Biochemist: The target is Protein BUD31 homolog: MPKVKRSRKPPPEGWELIEPTLDELDQKMREAETESHEGKRKVEALWPIFRIHHQKSRYIFDLFYKRKAISRTLYDYCIKEVMRIRT

The starting design is a 92-residue minibinder: HNNKKKKKIKKKKKKKRKKMIILLRILRFLIRILRILKRINQRIMDALGEDSPEAGAIAEIIEMIFDIKDRIFEMLERIQREIDALDAELAQ

Modelled complex:
Amino acid sequence: MPKVKRSRKPPPEGWELIEPTLDELDQKMREAETESHEGKRKVEALWPIFRIHHQKSRYIFDLFYKRKAISRTLYDYCIKEVMRIRT
Amino acid sequence: HNNKKKKKIKKKKKKKRKKMIILLRILRFLIRILRILKRINQRIMDALGEDSPEAGAIAEIIEMIFDIKDRIFEMLERIQREIDALDAELAQ
């Protein structure tokens, strides 16, 4: 059976420049998910995760619209692939 | 006596906890409204194109929405910490 973690098209040009920041935010999200087991209600545990999701969304927005530091192709990739869990 | 004072203090803390939960719910509702507003402005900006002069004004509106969301998330965390502290005191 193929391990198809790389079966998708390679990420757009410039991905390597923003990936460290997105990985840091994803690590914070995993840490928040782990802390949710300390007797907290599930709804209360979700709100730190929602905050990190908001921070990712703002970072991507700032890069494209404010700083003009990433291409439209990379922006679209981030919206479709990185942010797909937000809804 | 001491028992009566203790019961009065616990009732005040439970009432404060109730008020903080209501505020938490209001702020969470505001986050949902702001997410909708950001989505609408994002769709308008996408239709105009990033090079359009009108897109700059809409991008500033979206940035203001992100700023307000930052503030509300900060308030939500502070309120949750106060609720947790009250829960710990009430459990004693």
């Amino acid at each position: 059976m193929p391990k198809v973690k790389r079966s998708r098209k390679p990420p757009p040009e410039g991905w390597e420049l923003i990936e460290p920041t997105l990985d840091e935010l994803d690590q914070k999200m995993r840490e928040a998910e782990t802390e949710s087991h300390e007797g907290k209600r599930k709804v209360e545990a979700l709100w730190p995760i929602f905050r990190i999701h908001h921070q990712k969304s703002r970072y991507i927005f700032d890069l494209f619209y404010k700083r003009k530091a990433i291409s439209r192709t990379l922006y679209d990739y981030c919206i479709k692939e990185v942010m797909r869990i937000r809804t | 006596h001491n028992n009566k004072k203790k019961k009065k203090i616990k009732k005040k803390k439970k009432k404060k906890r109730k008020k903080m939960i209501i505020l938490l719910r209001i702020l969470r509702f505001l986050i949902r409204i702001l997410r909708i507003l950001k989505r609408i402005n994002q769709r308008i900006m996408d239709a105009l194109g990033e090079d359009s002069p009108e897109a700059g004004a809409i991008a500033e509106i979206i940035e203001m929405i992100f700023d307000i969301k930052d503030r509300i998330f900060e308030m939500l965390e502070r309120i949750q910490r106060e609720i947790d502290a009250l829960d710990a005191e009430l459990a004693q």

Where do they meet?

Structural biologist: On a mostly helical surface, where the target's aromatic Trp47, Phe50, Phe61 and Tyr65 lie among its basic Arg51, Arg58, Lys66 and Arg72. The binder presents two helices joined by a loop. All structures and binding outcomes here are computer predictions, not measurements. Each design is compared with the best so far, the reference.

Biochemist: What does Asp46→Asn/Phe73→Leu/Glu77→Ser do to the binder?

Structural biologist: It is expected to reduce affinity sharply. In helix 2, Phe73 lies against the target's Trp47, Phe50, Arg51 and His54, whereas leucine reaches only the last two. Ser77 touches target Trp47 but loses the salt bridge to Arg51, while Asn46 in helix 1 gains a hydrogen bond to target Tyr65. The losses probably outweigh the gains, and the starting design remains the reference.

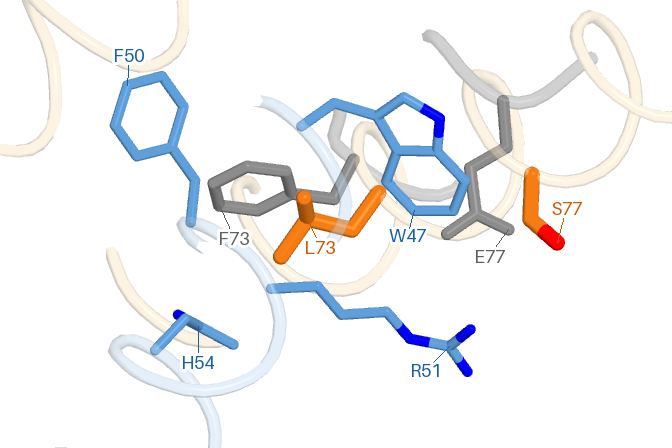
Phe73→Leu/Glu77→Ser, with old side chains gray, new ones orange, and target Trp47, Phe50, Arg51 and His54 blue. Each close-up shows one of several predicted models, with close polar atoms joined by dashes; the text counts only contacts that most of the models share.

Biochemist: And Met45→Gln, in helix 1?

Structural biologist: That is predicted to be beneficial, and becomes the reference. Methionine rests against target Phe61 and Tyr65. With glutamine the binder shifts, and the new side chain meets target Phe64 and hydrogen-bonds to Tyr65 and Arg72. An amide seems to suit those two polar partners.

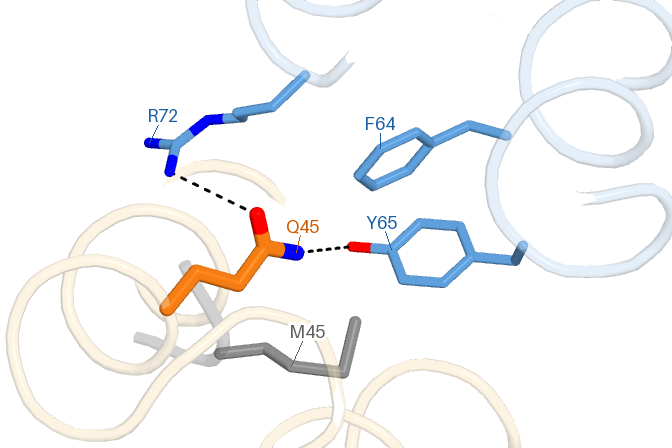
Met45→Gln near target Phe64, Tyr65 and Arg72, with the old binder overlaid on the new pose.

Biochemist: What about Leu24→Lys/Asp51→Ala/Phe73→Gln?

Structural biologist: The combination is predicted to be very damaging. In helix 1, Leu24 covers target Val43, Trp47 and Phe50, but lysine only grazes Glu44. Ala51 removes the loop's salt bridge to target Lys68, Gln73 retains only target Arg51, and the binder moves. Lost hydrophobic packing is a plausible cause, though the changes cannot be separated.

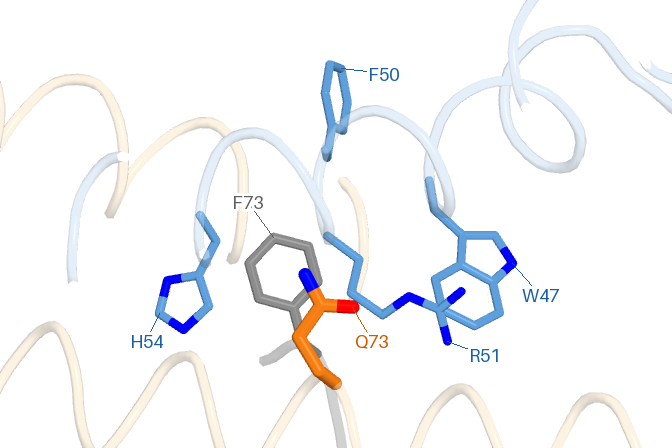
Phe73→Gln with target Trp47, Phe50, Arg51 and His54.

Biochemist: How does Leu76→Phe fare?

Structural biologist: It is predicted to be neutral, so it is not kept. Either side chain reaches from helix 2 to target Trp47, and the ring finds no additional partner.

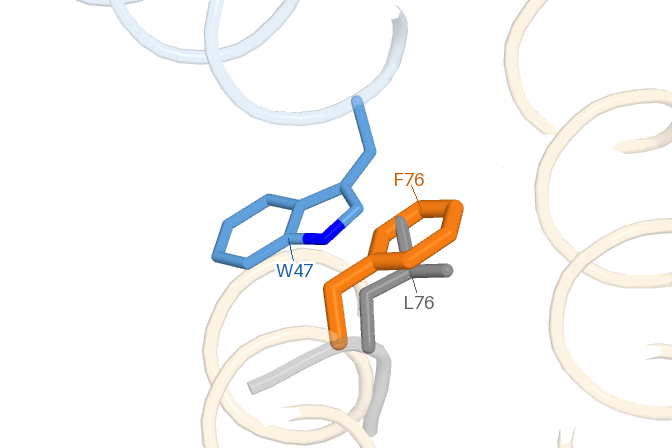
Leu76→Phe beside target Trp47.

Biochemist: And Leu24→Ile?

Structural biologist: Affinity is expected to stay about level, and leucine remains. Isoleucine keeps target Val43 but loses Trp47 and Phe50. New contacts from binder Ile21 to target Arg41 and Glu44 may compensate.

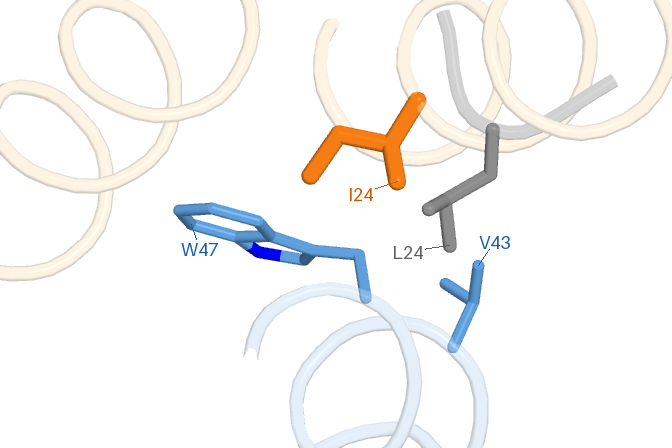
Leu24→Ile near target Val43 and Trp47, with the old binder overlaid on the new pose.

Biochemist: What happens with Glu63→Asn, in helix 2?

Structural biologist: It is predicted to be tolerated, without displacing the reference. A salt bridge to target Lys66 gives way to hydrogen bonds with Arg58 and Lys66, while contact with Phe61 persists. That looks like an even trade.

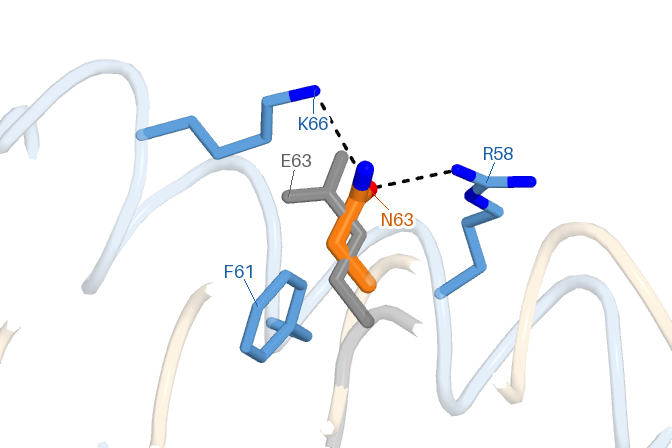
Glu63→Asn with target Arg58, Phe61 and Lys66.

Biochemist: And Arg28→Lys/Phe66→Tyr/Phe73→Asp?

Structural biologist: This design is predicted to be strongly deleterious. In the reference, Arg28 touches target Phe50, and Phe66, in helix 2 like Phe73, nestles among target His54, Ser57, Arg58 and Phe61. The variant cannot be placed reliably, so its contacts are unknown. Adding a hydroxyl and a charge where two phenyl rings pack may be responsible.

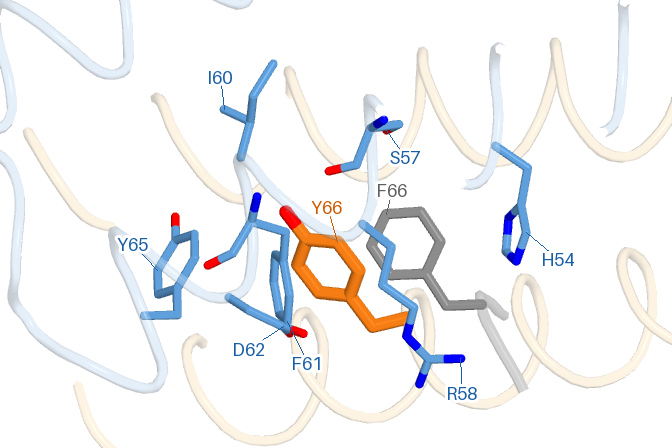
Phe66→Tyr overlaid on the reference pose, near target His54, Ser57, Arg58 and Phe61.

Biochemist: What of Ala59→Thr/Phe66→Leu/Phe73→Ser?

Structural biologist: These are expected to reduce affinity greatly, again leaving no trustworthy placement. Both rings disappear, and threonine adds bulk where Ala59 sits against target Phe61 and Tyr65. Any of these helix 2 changes could contribute.

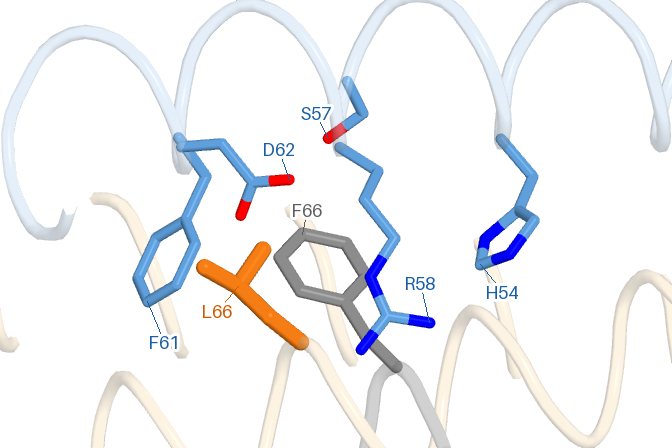
Phe66→Leu overlaid on the reference pose, near target His54, Ser57, Arg58 and Phe61.

Biochemist: How about Lys38→Phe/Leu76→Phe/Glu77→Gln?

Structural biologist: Together they are expected to enhance affinity, and all three enter the reference. In helix 1, Lys38 hydrogen-bonds to target Ser57 and touches Ile79, whereas phenylalanine lies against Tyr75, Ile79 and Met83. Binder Arg35 also gains a hydrogen bond to that methionine's backbone. Positions 76 and 77 still contact target Trp47, although Gln77 gives up the Arg51 salt bridge. A ring on the hydrophobic patch is an attractive explanation, and Leu76→Phe alone is predicted to be neutral, but no design isolates Phe38.

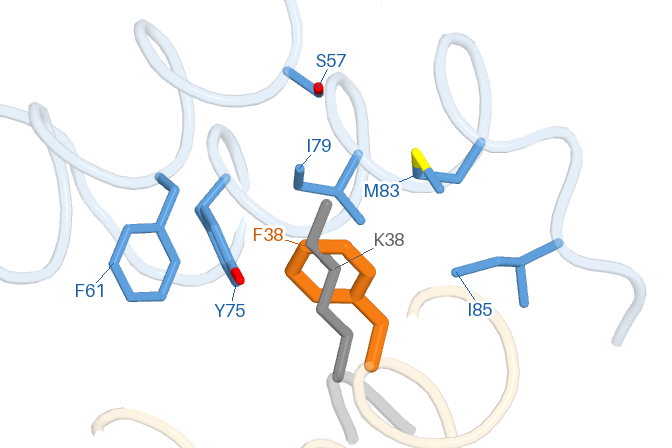
Lys38→Phe with target Ser57, Tyr75, Ile79 and Met83.

Biochemist: And Ile36→Thr/Gln42→Asp/Asp46→Asn, all in helix 1?

Structural biologist: The set is predicted to be neutral and is not carried forward. Position 36 has no lasting target contact either way. Asp42 gains salt bridges to target Arg72 and Lys80, but replaces a hydrogen bond to target Asp76 with a close like charge. Asn46 turns a salt bridge to target Arg72 into a hydrogen bond. These effects may cancel.

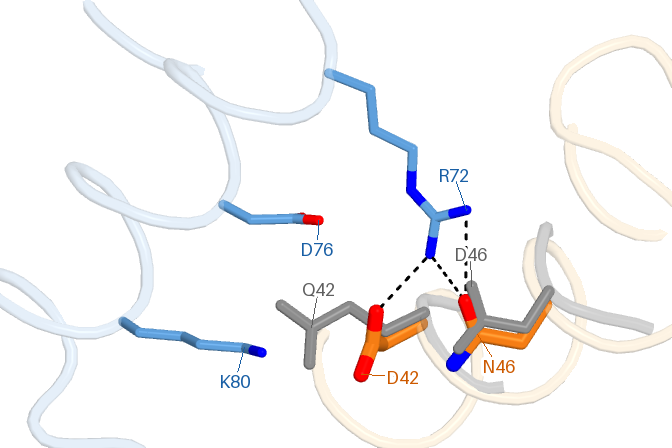
Gln42→Asp/Asp46→Asn with target Arg72, Asp76 and Lys80.

Biochemist: What does Gln45→Ile do?

Structural biologist: It is predicted to be deleterious. Isoleucine touches target Tyr65 but cannot make glutamine's hydrogen bonds to Tyr65 and Arg72. Since methionine also trails glutamine, this position apparently rewards hydrogen bonding over hydrophobic contact alone.

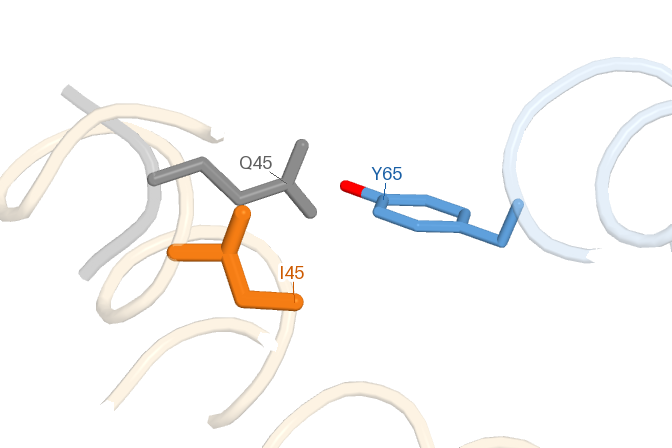
Gln45→Ile near target Tyr65, with the old binder overlaid on the new pose.

Biochemist: And Asn41→Leu, one helical turn away?

Structural biologist: That change is expected to reduce affinity. Asparagine hydrogen-bonds to target Tyr65, while leucine finds no stable partner on the target. This suggests that the tyrosine is best met by polar groups from helix 1.

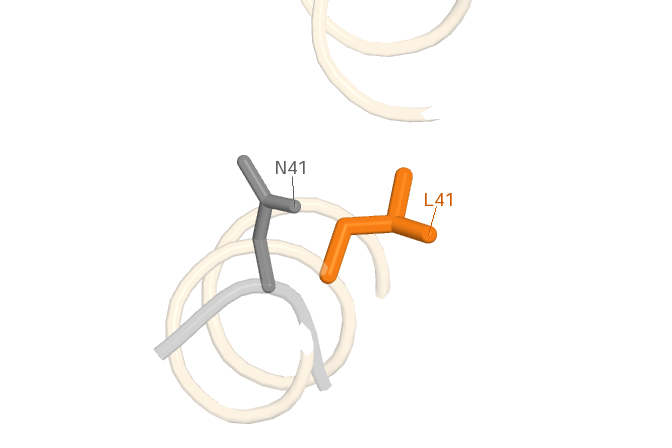
Asn41→Leu, with the old binder overlaid on the new pose and no target residue close enough to draw.

Biochemist: What about Ile62→Gln, in helix 2?

Structural biologist: Glutamine is predicted to be damaging there. Both residues touch target Phe61, so the contacts alone do not explain it. Presumably a branched hydrocarbon suits that ring better than an amide does.

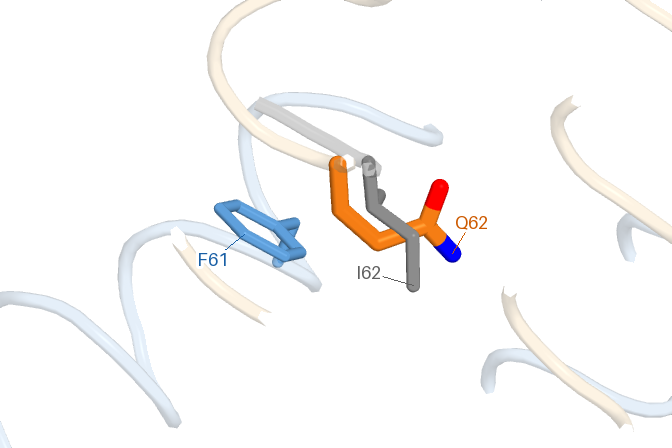
Ile62→Gln beside target Phe61.

Biochemist: And Glu50→Pro, in the loop?

Structural biologist: Proline is predicted to be tolerated, though the reference stands. The glutamate's contact with target Arg72 vanishes without replacement, so it probably contributes little.

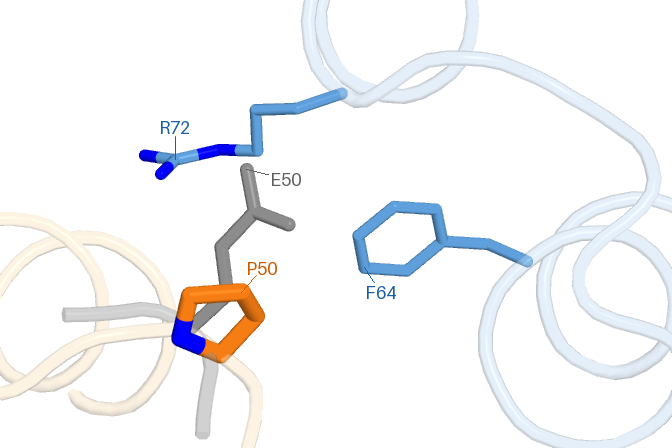
Glu50→Pro with target Phe64 and Arg72.

Biochemist: How does Arg17→Leu fare, in helix 1?

Structural biologist: Little change in affinity is expected, and arginine stays. Leucine removes a like charge near target Arg41, still touches that residue, and exchanges target Val43 for Glu44. The repulsion may be mild, perhaps screened by water.

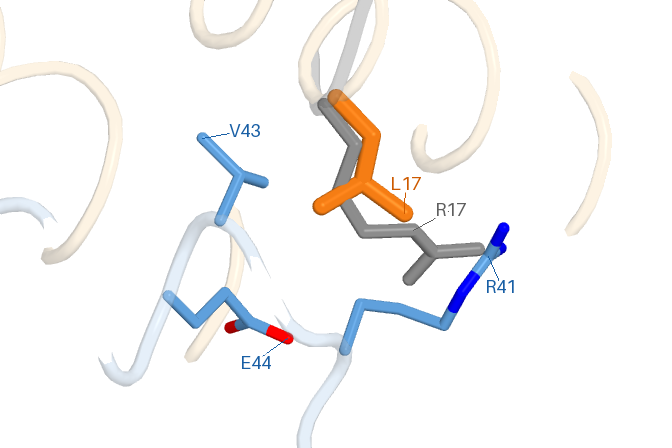
Arg17→Leu with target Arg41, Val43 and Glu44.

Biochemist: And Leu27→Met/Phe66→Val/Asp67→Leu?

Structural biologist: This design is predicted to be deleterious. Position 27 keeps its contact with target Phe50, but the binder settles differently. Val66 keeps target Phe61 while trading His54, Ser57 and Arg58 for His53 and Met83. Leu67 meets target Phe61 instead of forming a salt bridge with Arg58. Losing the ring, the charge pair or both could account for it.

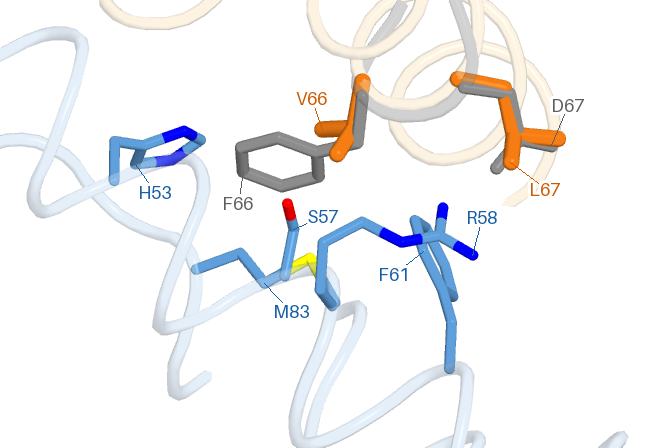
Phe66→Val/Asp67→Leu near target His53, Arg58, Phe61 and Met83, with the old binder overlaid on the new pose.

Biochemist: What about Lys8→Ala?

Structural biologist: It is predicted to be neutral and is not adopted. This early in helix 1, neither side chain consistently reaches the target.

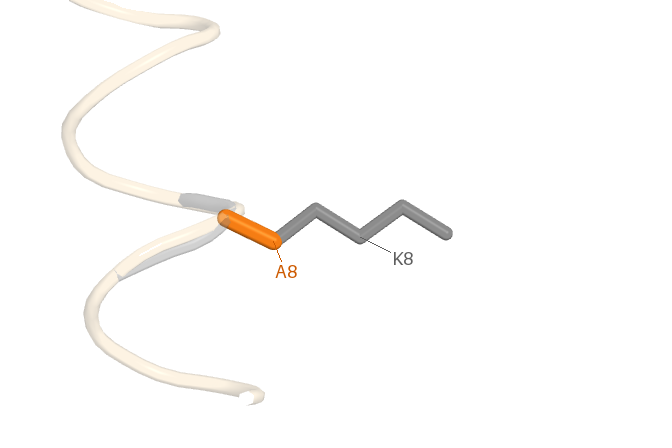
Lys8→Ala, with no target residue close enough to draw.

Biochemist: Which design comes out best overall?

Structural biologist: The one carrying Lys38→Phe/Met45→Gln/Leu76→Phe/Glu77→Gln, which is predicted to be highly advantageous over the start and has a confidently modelled interface: HNNKKKKKIKKKKKKKRKKMIILLRILRFLIRILRILFRINQRIQDALGEDSPEAGAIAEIIEMIFDIKDRIFEMFQRIQREIDALDAELAQ

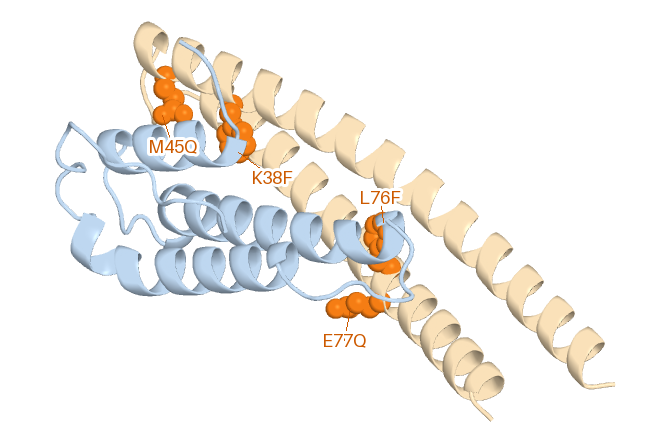
The final complex, with the target pale blue, the binder pale orange and side chains that differ from the start as orange spheres.

Biochemist: So what does this target want from a binder?

Structural biologist: The predictions favor hydrophobic packing with well-placed amides alongside. On helix 2, that means Phe66 and Phe73 against the target's stretch from Phe50 to Phe61, a nonpolar Ile62 on target Phe61, and leucine or phenylalanine at 76 on target Trp47. Binder Asp67 and Asp70 pair with target Arg58. On helix 1, they favor Asn41 and Gln45 hydrogen-bonding to target Tyr65, with Gln45 also reaching target Arg72. The best design adds Phe38 on the target's Tyr75, Ile79 and Met83.

They disfavor hydrophobic replacements at binder positions 41 and 45, and glutamine at 62. Every design replacing Phe66 or Phe73 also loses predicted affinity, though always with other changes present. Binder positions 8, 17, 50 and 63 appear more forgiving.